Researcher: This site on a siderophore-interacting protein mixes aromatic and methionine side chains with polar and charged groups. A binder has to cover the greasy parts without stranding a charge away from water. Ours is a helical minibinder of 86 residues.

Target: MSELPRLMPTDPEMFRATVLSSTRVSASFQRVTLDGPGLDGFAWQGHDHWFRFFVPATPGAALVLPEVEGRSWWQAYLAIDEARRPHCSNYTVADLRRAGGRDTATEIDVDVVLHADETGQLAGRVARWAVAATPGTPVALLDQGPMFDPPADTRRVH

Starting binder: GFFDDADRYRALIASILDDDDDDLEDALRALARLFVSIDNDPDLSRDEKRALYGAILNAVDDIVAAFDDEDAFDIFFAYFRELRRR

Predicted complex (target, then binder):
């Protein structure tokens, strides 16, 4: 068997943000818009740019984020006391807006799929959070970058 | 894009995760193929594709949790990148 290369970022950056709005855009999708100065430096790397999305488990809860001292983000996440642990799921950047030509993101859209489980209840902790999310709620994005290598020489990354 | 196509992809993701006979690599390979199929599907809107990419990535996390194997993402991306080279 050949050795698998390490393809995931080893030191991904955490960006803190706040909910600007949460809007049902169809029967199956909720769009959460994020803003705030914590998005400085978050750059859109293409349609396959993805991140791990941390949201408070209960309304009004402080957002406790993993401390990655000498361990993977996953182990750091599981080390958070369960009573304080945020919900975490993976999403892609749906849209990113910048203010007046600056490199600082003004807003990021996240499209959350809404799907019922076998009991007829909305599946997924982040999806249930998203439907109820209110402006001002703290959130965080652990940036994972793009999934694709851009083709060389003939394509621009937007 | 009508979300009927997205519902089919969500069902396929669930089927991959629920197959008791799949080993780790078979499940990750199936998810990688499904990702490529979603990316290439001309009937999906850009918004639908972005949402389904997230669903696939969440399925990989479920495999990490089930197998306690942090290498699952590296395995998934290795398969995915091989499929793209074709």
């Amino acid at each position: 068997m050949s050795e698998l290369p390490r393809l995931m970022p080893t030191d991904p950056e955490m960006f803190r943000a706040t909910v600007l709005s949460s809007t049902r855009v169809s029967a199956s999708f909720q769009r959460v818009t994020l803003d705030g100065p914590g998005l400085d430096g978050f750059a859109w790397q293409g349609h396959d740019h993805w991140f791990r999305f941390f949201v408070p488990a209960t309304p009004g809860a402080a957002l406790v984020l993993p401390e990655v001292e000498g361990r993977s983000w996953w182990q750091a996440y599981l080390a958070i006391d369960e009573a304080r642990r945020p919900h975490c799921s993976n999403y892609t950047v749906a849209d990113l807006r910048r203010a007046g030509g600056r490199d600082t993101a003004t807003e990021i859209d996240v499209d959350v799929v809404l799907h019922a489980d076998e009991t007829g209840q909305l599946a997924g902790r982040v999806a249930r959070w998203a439907v109820a999310a209110t402006p001002g709620t703290p959130v965080a994005l652990l940036d994972q970058g793009p999934m694709f290598d851009p083709p060389a020489d003939t394509r621009r990354v937007h | 894009g009508f979300f009927d196509d997205a519902d089919r992809y969500r069902a396929l993701i669930a089927s991959i995760l629920d197959d008791d006979d799949d080993d780790l690599e078979d499940a990750l390979r199936a998810l990688a193929r499904l990702f490529v199929s979603i990316d290439n599907d001309p009937d999906l809107s850009r918004d639908e594709k972005r949402a389904l990419y997230g669903a696939i990535l969440n399925a990989v996390d479920d495999i990490v949790a089930a197998f306690d194997d942090e290498d699952a993402f590296d395995i998934f991306f290795a398969y995915f990148r091989e499929l793209r080279r074709r």

Modeller: All structures here are computed, and each change in binding reflects how a model rates the interface, with nothing measured. Each round is compared with the parent, the best design so far.

Researcher: What do the binder replacements D7E/D74E, in helices 1 and 4, do?

Modeller: Computed binding stays level. Position 7 has no lasting contact either way. D74 forms a salt bridge with target R6 and hydrogen bonds to the backbone of L7 and M8. The longer glutamate only grazes them, so those bonds seem dispensable.

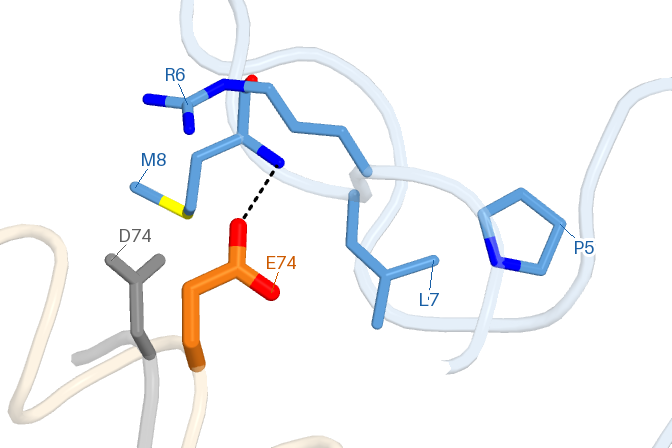
D74E beside target R6, L7 and M8, with the old side chain gray, the new one orange and target residues blue. Throughout, dashed lines are the polar contacts of just the one model drawn; a bond that most other predictions lack is treated as absent in the text.

Researcher: And E48P/F77T, in helices 3 and 4?

Modeller: The prediction hardly moves. Position 48 just brushes target F29 in both forms. F77 lies against target L7, M8, W50 and M147, while the small threonine reaches only L7. New helix 1 contacts with the target may compensate.

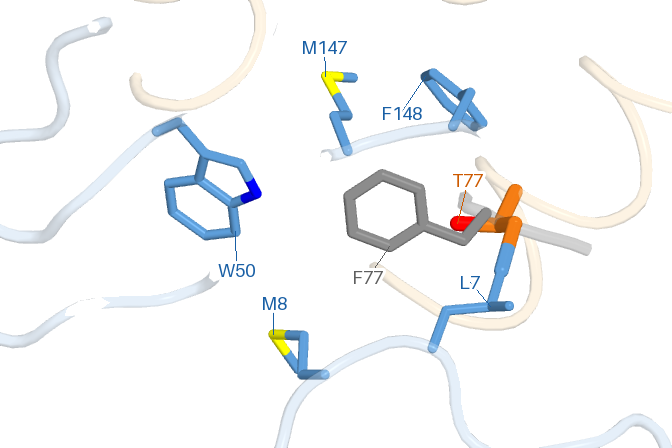
F77T with target L7, M8, W50 and M147.

Researcher: What about E70M/F76L, in a loop and helix 4?

Modeller: It ties with the parent in silico. E70 trades a hydrogen bond to target Q75 for methionine packing on target W74, plausibly an even exchange. Neither residue at 76 holds a contact.

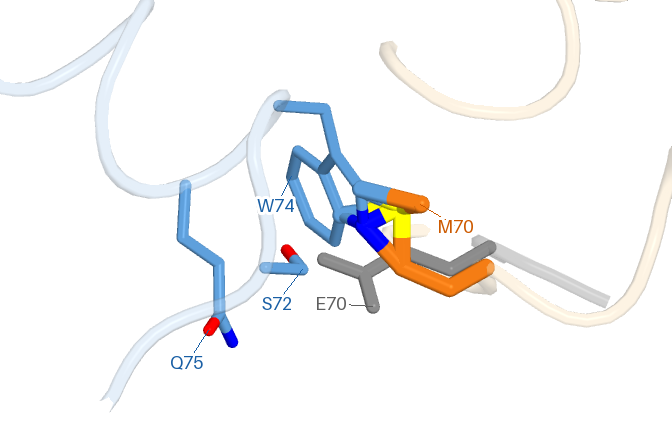
E70M near target W74 and Q75.

Researcher: How does N58L/E70L fare?

Modeller: It comes out behind in the prediction, and the binder cannot be placed reliably. In the parent, N58 of helix 3 rests on target S89 and N90, hydrogen bonding to N90's side chain and backbone. Leucine cannot make those bonds. Since position 70 accepts methionine, I suspect N58L, though it is not isolated.

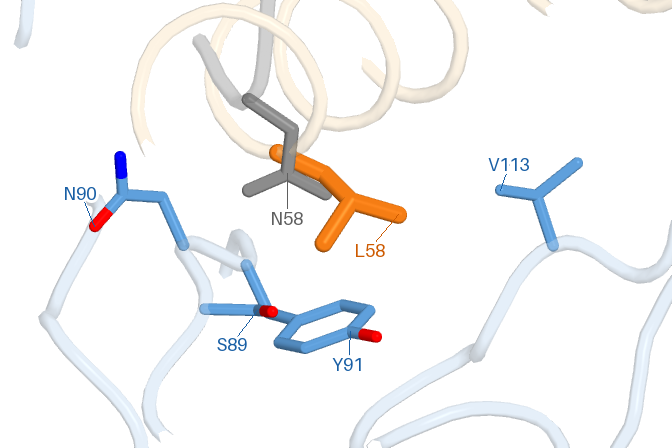
N58L beside target S89 and N90.

Researcher: What happens with D74W/I75W in helix 4?

Modeller: Predicted binding is about the same. Tryptophan at 74 exchanges the aspartate's polar bonds for packing on target M8, and tryptophan at 75 loses isoleucine's contact with target L4. This edge appears tolerant of bulk.

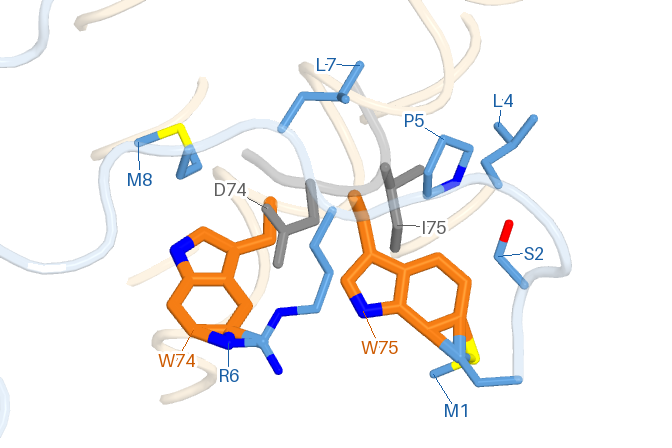
D74W/I75W near target L4, R6, L7 and M8.

Researcher: And F3E/R50L?

Modeller: The pair is expected neither to help nor to hurt. Glutamate in the binder's opening loop gives up F3's packing on target S28 and F29. In helix 3, leucine leans on target T92 as arginine does, suggesting that hydrocarbon suffices for that contact.

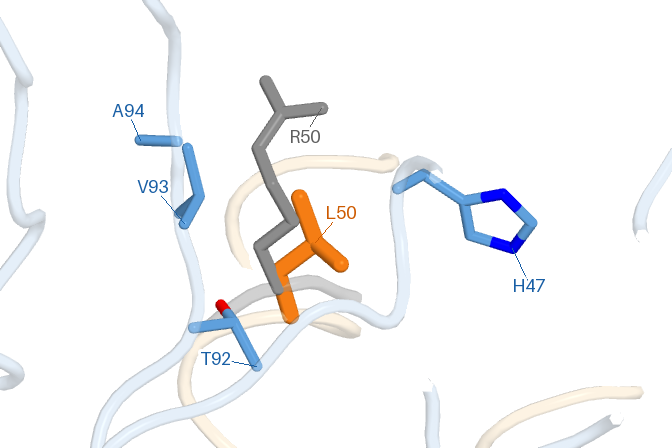
R50L beside target T92.

Researcher: What does E70D/R84A do?

Modeller: It draws level in the prediction. The loop aspartate swaps the hydrogen bond to target Q75 for a salt bridge with target R71. Late in helix 4, alanine still touches target F148, so arginine's length seems unnecessary.

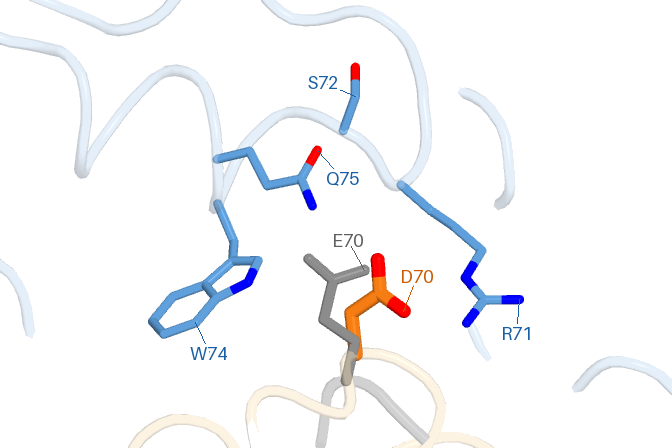
E70D near target R71 and Q75.

Researcher: What about L57D/A65P, both in helix 3?

Modeller: This variant underperforms in silico, with no dependable placement on the target. The parent's L57 nestles against target W50, N90 and M147, and A65 touches target W74. Burying a carboxylate is costly and proline disrupts helices, so either could be responsible.

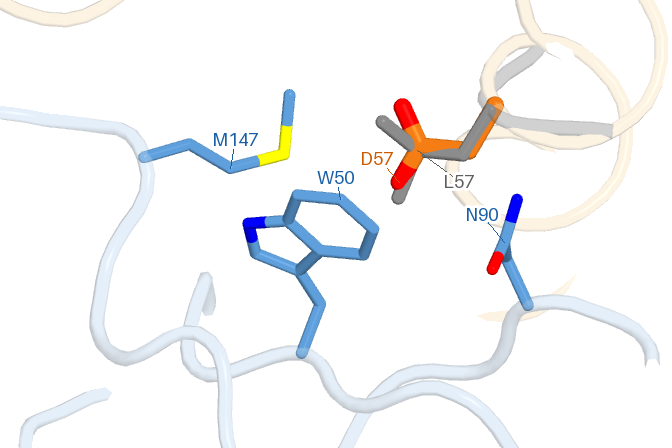
L57D, laid onto the parent's pose, with target W50, N90 and M147.

Researcher: And L57G/A65S at the same positions?

Modeller: Computed binding goes down, and the binder's position is uncertain. Glycine removes the side chain that meets target W50 and M147, while serine is a mild change beside target W74. Both rounds fit a need for leucine's hydrophobic bulk, although position 65 changes in each.

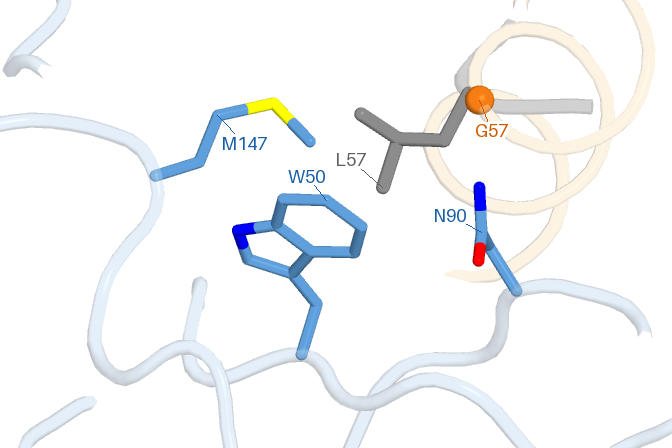
L57G with target W50, N90 and M147.

Researcher: How about F35R/A78Q, in helices 2 and 4?

Modeller: It comes out far ahead in the prediction and becomes the parent. F35 lies on target M147 and F148. Arginine keeps the M147 contact and adds a salt bridge to target D48, suiting a spot where grease borders an acid. A78 skims target L7, whereas glutamine rests on P5. Binder R50 also shifts its packing from target T92 to W44 and H47. The salt bridge is an attractive explanation, but the replacements share the credit.

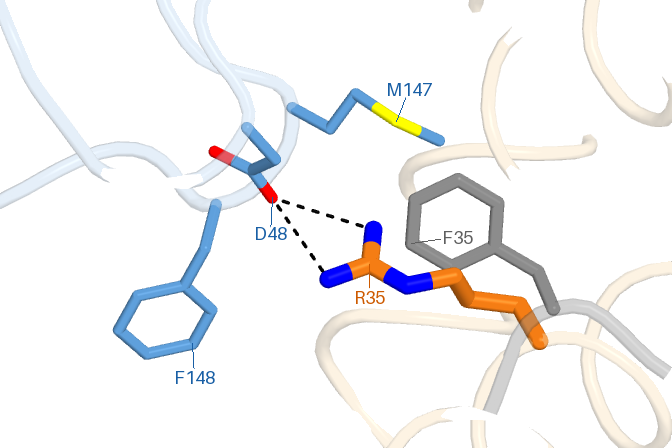
F35R with target D48, M147 and F148.

Researcher: What does Y53V/D74Q do to that parent?

Modeller: It is predicted to bind more weakly. Y53, in helix 3, hydrogen bonds to target H47 and lies against H47, D48, T92 and M147. Valine reaches only T92 and M147. Glutamine drops D74's polar bonds, but earlier rounds tolerate that, which points toward the missing tyrosine.

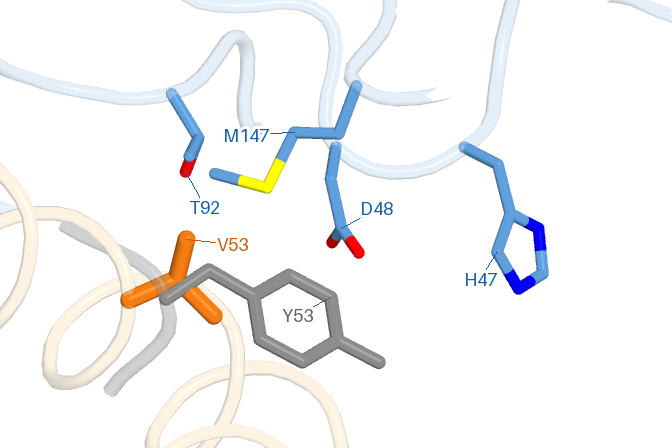
Y53V with target H47, D48, T92 and M147.

Researcher: And V64A/F73M, in helices 3 and 4?

Modeller: Computed binding goes up, and both are carried forward. Position 64 has no stable contact before or after. Methionine keeps F73's packing on target M8 and W50 but leaves R52. A flexible chain may fit more easily, though the contacts don't explain the gain.

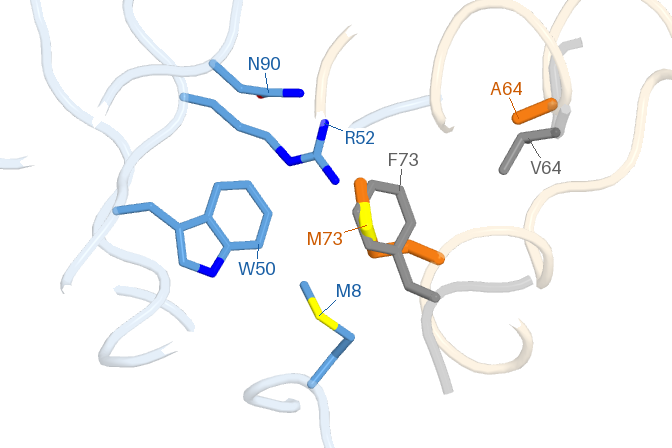
V64A/F73M with target M8, W50 and R52.

Researcher: What about Y53W/Q78Y?

Modeller: The pair is expected to hurt. Tryptophan keeps target D48 and M147 but loses H47 and T92, and binder R35 loses its salt bridge. Position 78 moves from target L4 to P5. Like valine, tryptophan lacks the hydroxyl, so tyrosine's shape and bond to H47 may both matter.

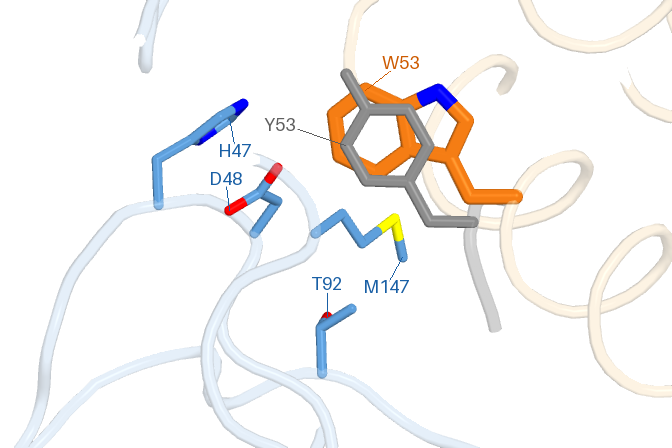
Y53W with target H47, D48, T92 and M147.

Researcher: How does A51M/R84A compare?

Modeller: There is no clear change in silico. In helix 3, A51 touches target F29, while methionine reaches V113 instead. Binder R10 loses V113, so one contact may simply replace another. Alanine at 84 retains target F148 and adds P5.

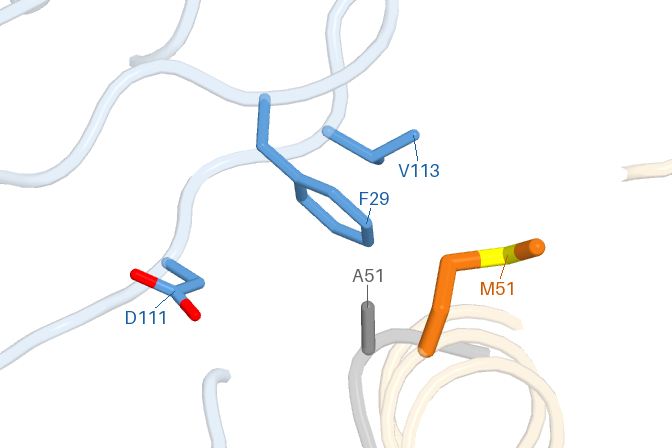
A51M near target F29 and V113.

Researcher: And R50Y/M73R?

Modeller: Computed binding falls sharply. Tyrosine keeps R50's packing on target H47 and backbone bond to T92, and adds A94. Arginine at 73 abandons target W50 and sits near target R52, where like charges probably repel. Binder R46 also loses target H47, so the blame may be shared.

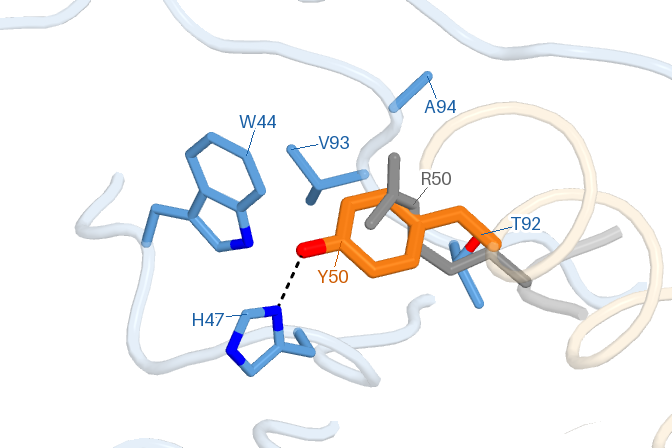
R50Y with target H47, T92 and A94.

Researcher: What about R50Y/E70K?

Modeller: It lands far behind in the prediction. Lysine loses E70's hydrogen bonds to target S72 and Q75. Tyrosine at 50 bonds to target H47, while binder R46 and Y53 lose their bonds to it. Leucine is tolerated here in the starting design, but tyrosine features in both steep drops, so its ring may disturb the arrangement around H47.

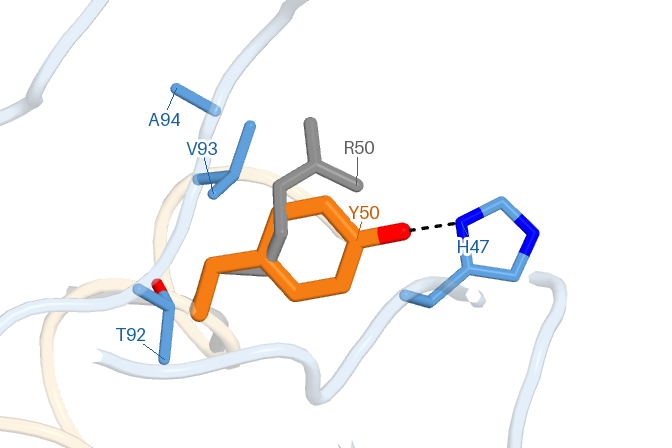
R50Y beside target H47 and T92.

Researcher: What does E82R/R84A do in helix 4?

Modeller: It outperforms the parent in silico and takes its place. Position 82 makes no persistent contact either way, and 84 still touches target F148. Binder R50 regains target W44 as R46 leaves H47. R84A appears in earlier level rounds, which hints at E82R or the combination, but the contacts offer no clear cause.

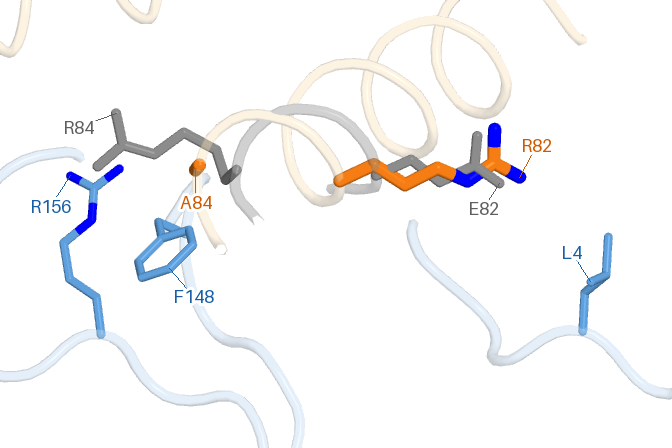
E82R/R84A near target L4, F148 and R156.

Researcher: And D21A/R81A?

Modeller: Weaker binding is predicted, so the parent stays. Loop position 21 has no regular target contact. R81, in helix 4, lies along target L7 and hydrogen bonds to the backbone of M147, while alanine only grazes L4. Losing that reach is the likelier cause.

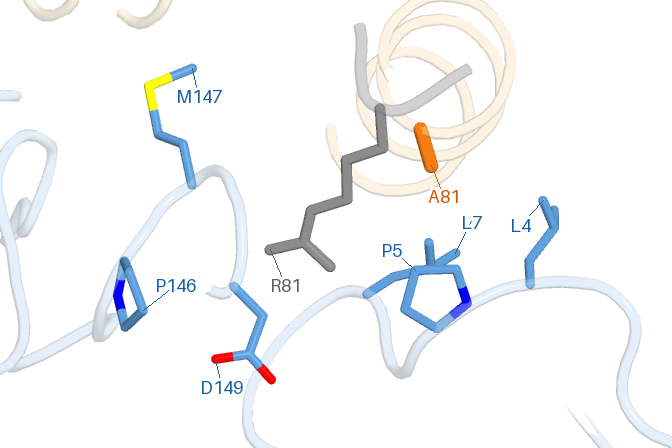
R81A with target L4, L7 and M147.

Researcher: Which design is best overall?

Modeller: The one carrying F35R/V64A/F73M/A78Q/E82R/R84A, which comes out far ahead of the start, with a confidently predicted interface.

Final binder: GFFDDADRYRALIASILDDDDDDLEDALRALARLRVSIDNDPDLSRDEKRALYGAILNAVDDIAAAFDDEDAMDIFFQYFRRLARR

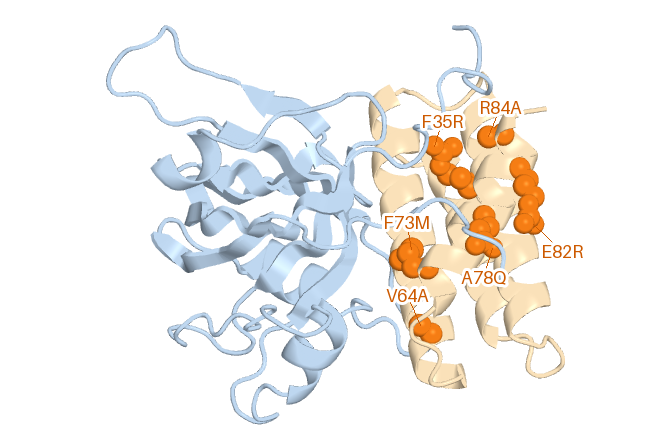
The final complex, with the target pale blue, the binder pale orange and side chains that differ from the start as orange spheres.

Researcher: So what does this target want from a binder?

Modeller: The predictions favor hydrophobic cover over target M8, W50 and M147, bordered by well-placed polar groups, though paired replacements make each assignment an inference. On binder helix 3, they favor leucine at 57, asparagine at 58 to bond with target N90, and tyrosine at 53 beside target H47 and D48. Arginine suits binder position 35, pairing with target D48, and position 81, reaching the target's M147 backbone. Methionine suits binder position 73, while 74 and 84 are more forgiving.

They disfavor a charge or glycine at binder position 57, leucine at 58, valine or tryptophan at 53, tyrosine at 50, alanine at 81, and a positive charge at 73 next to target R52.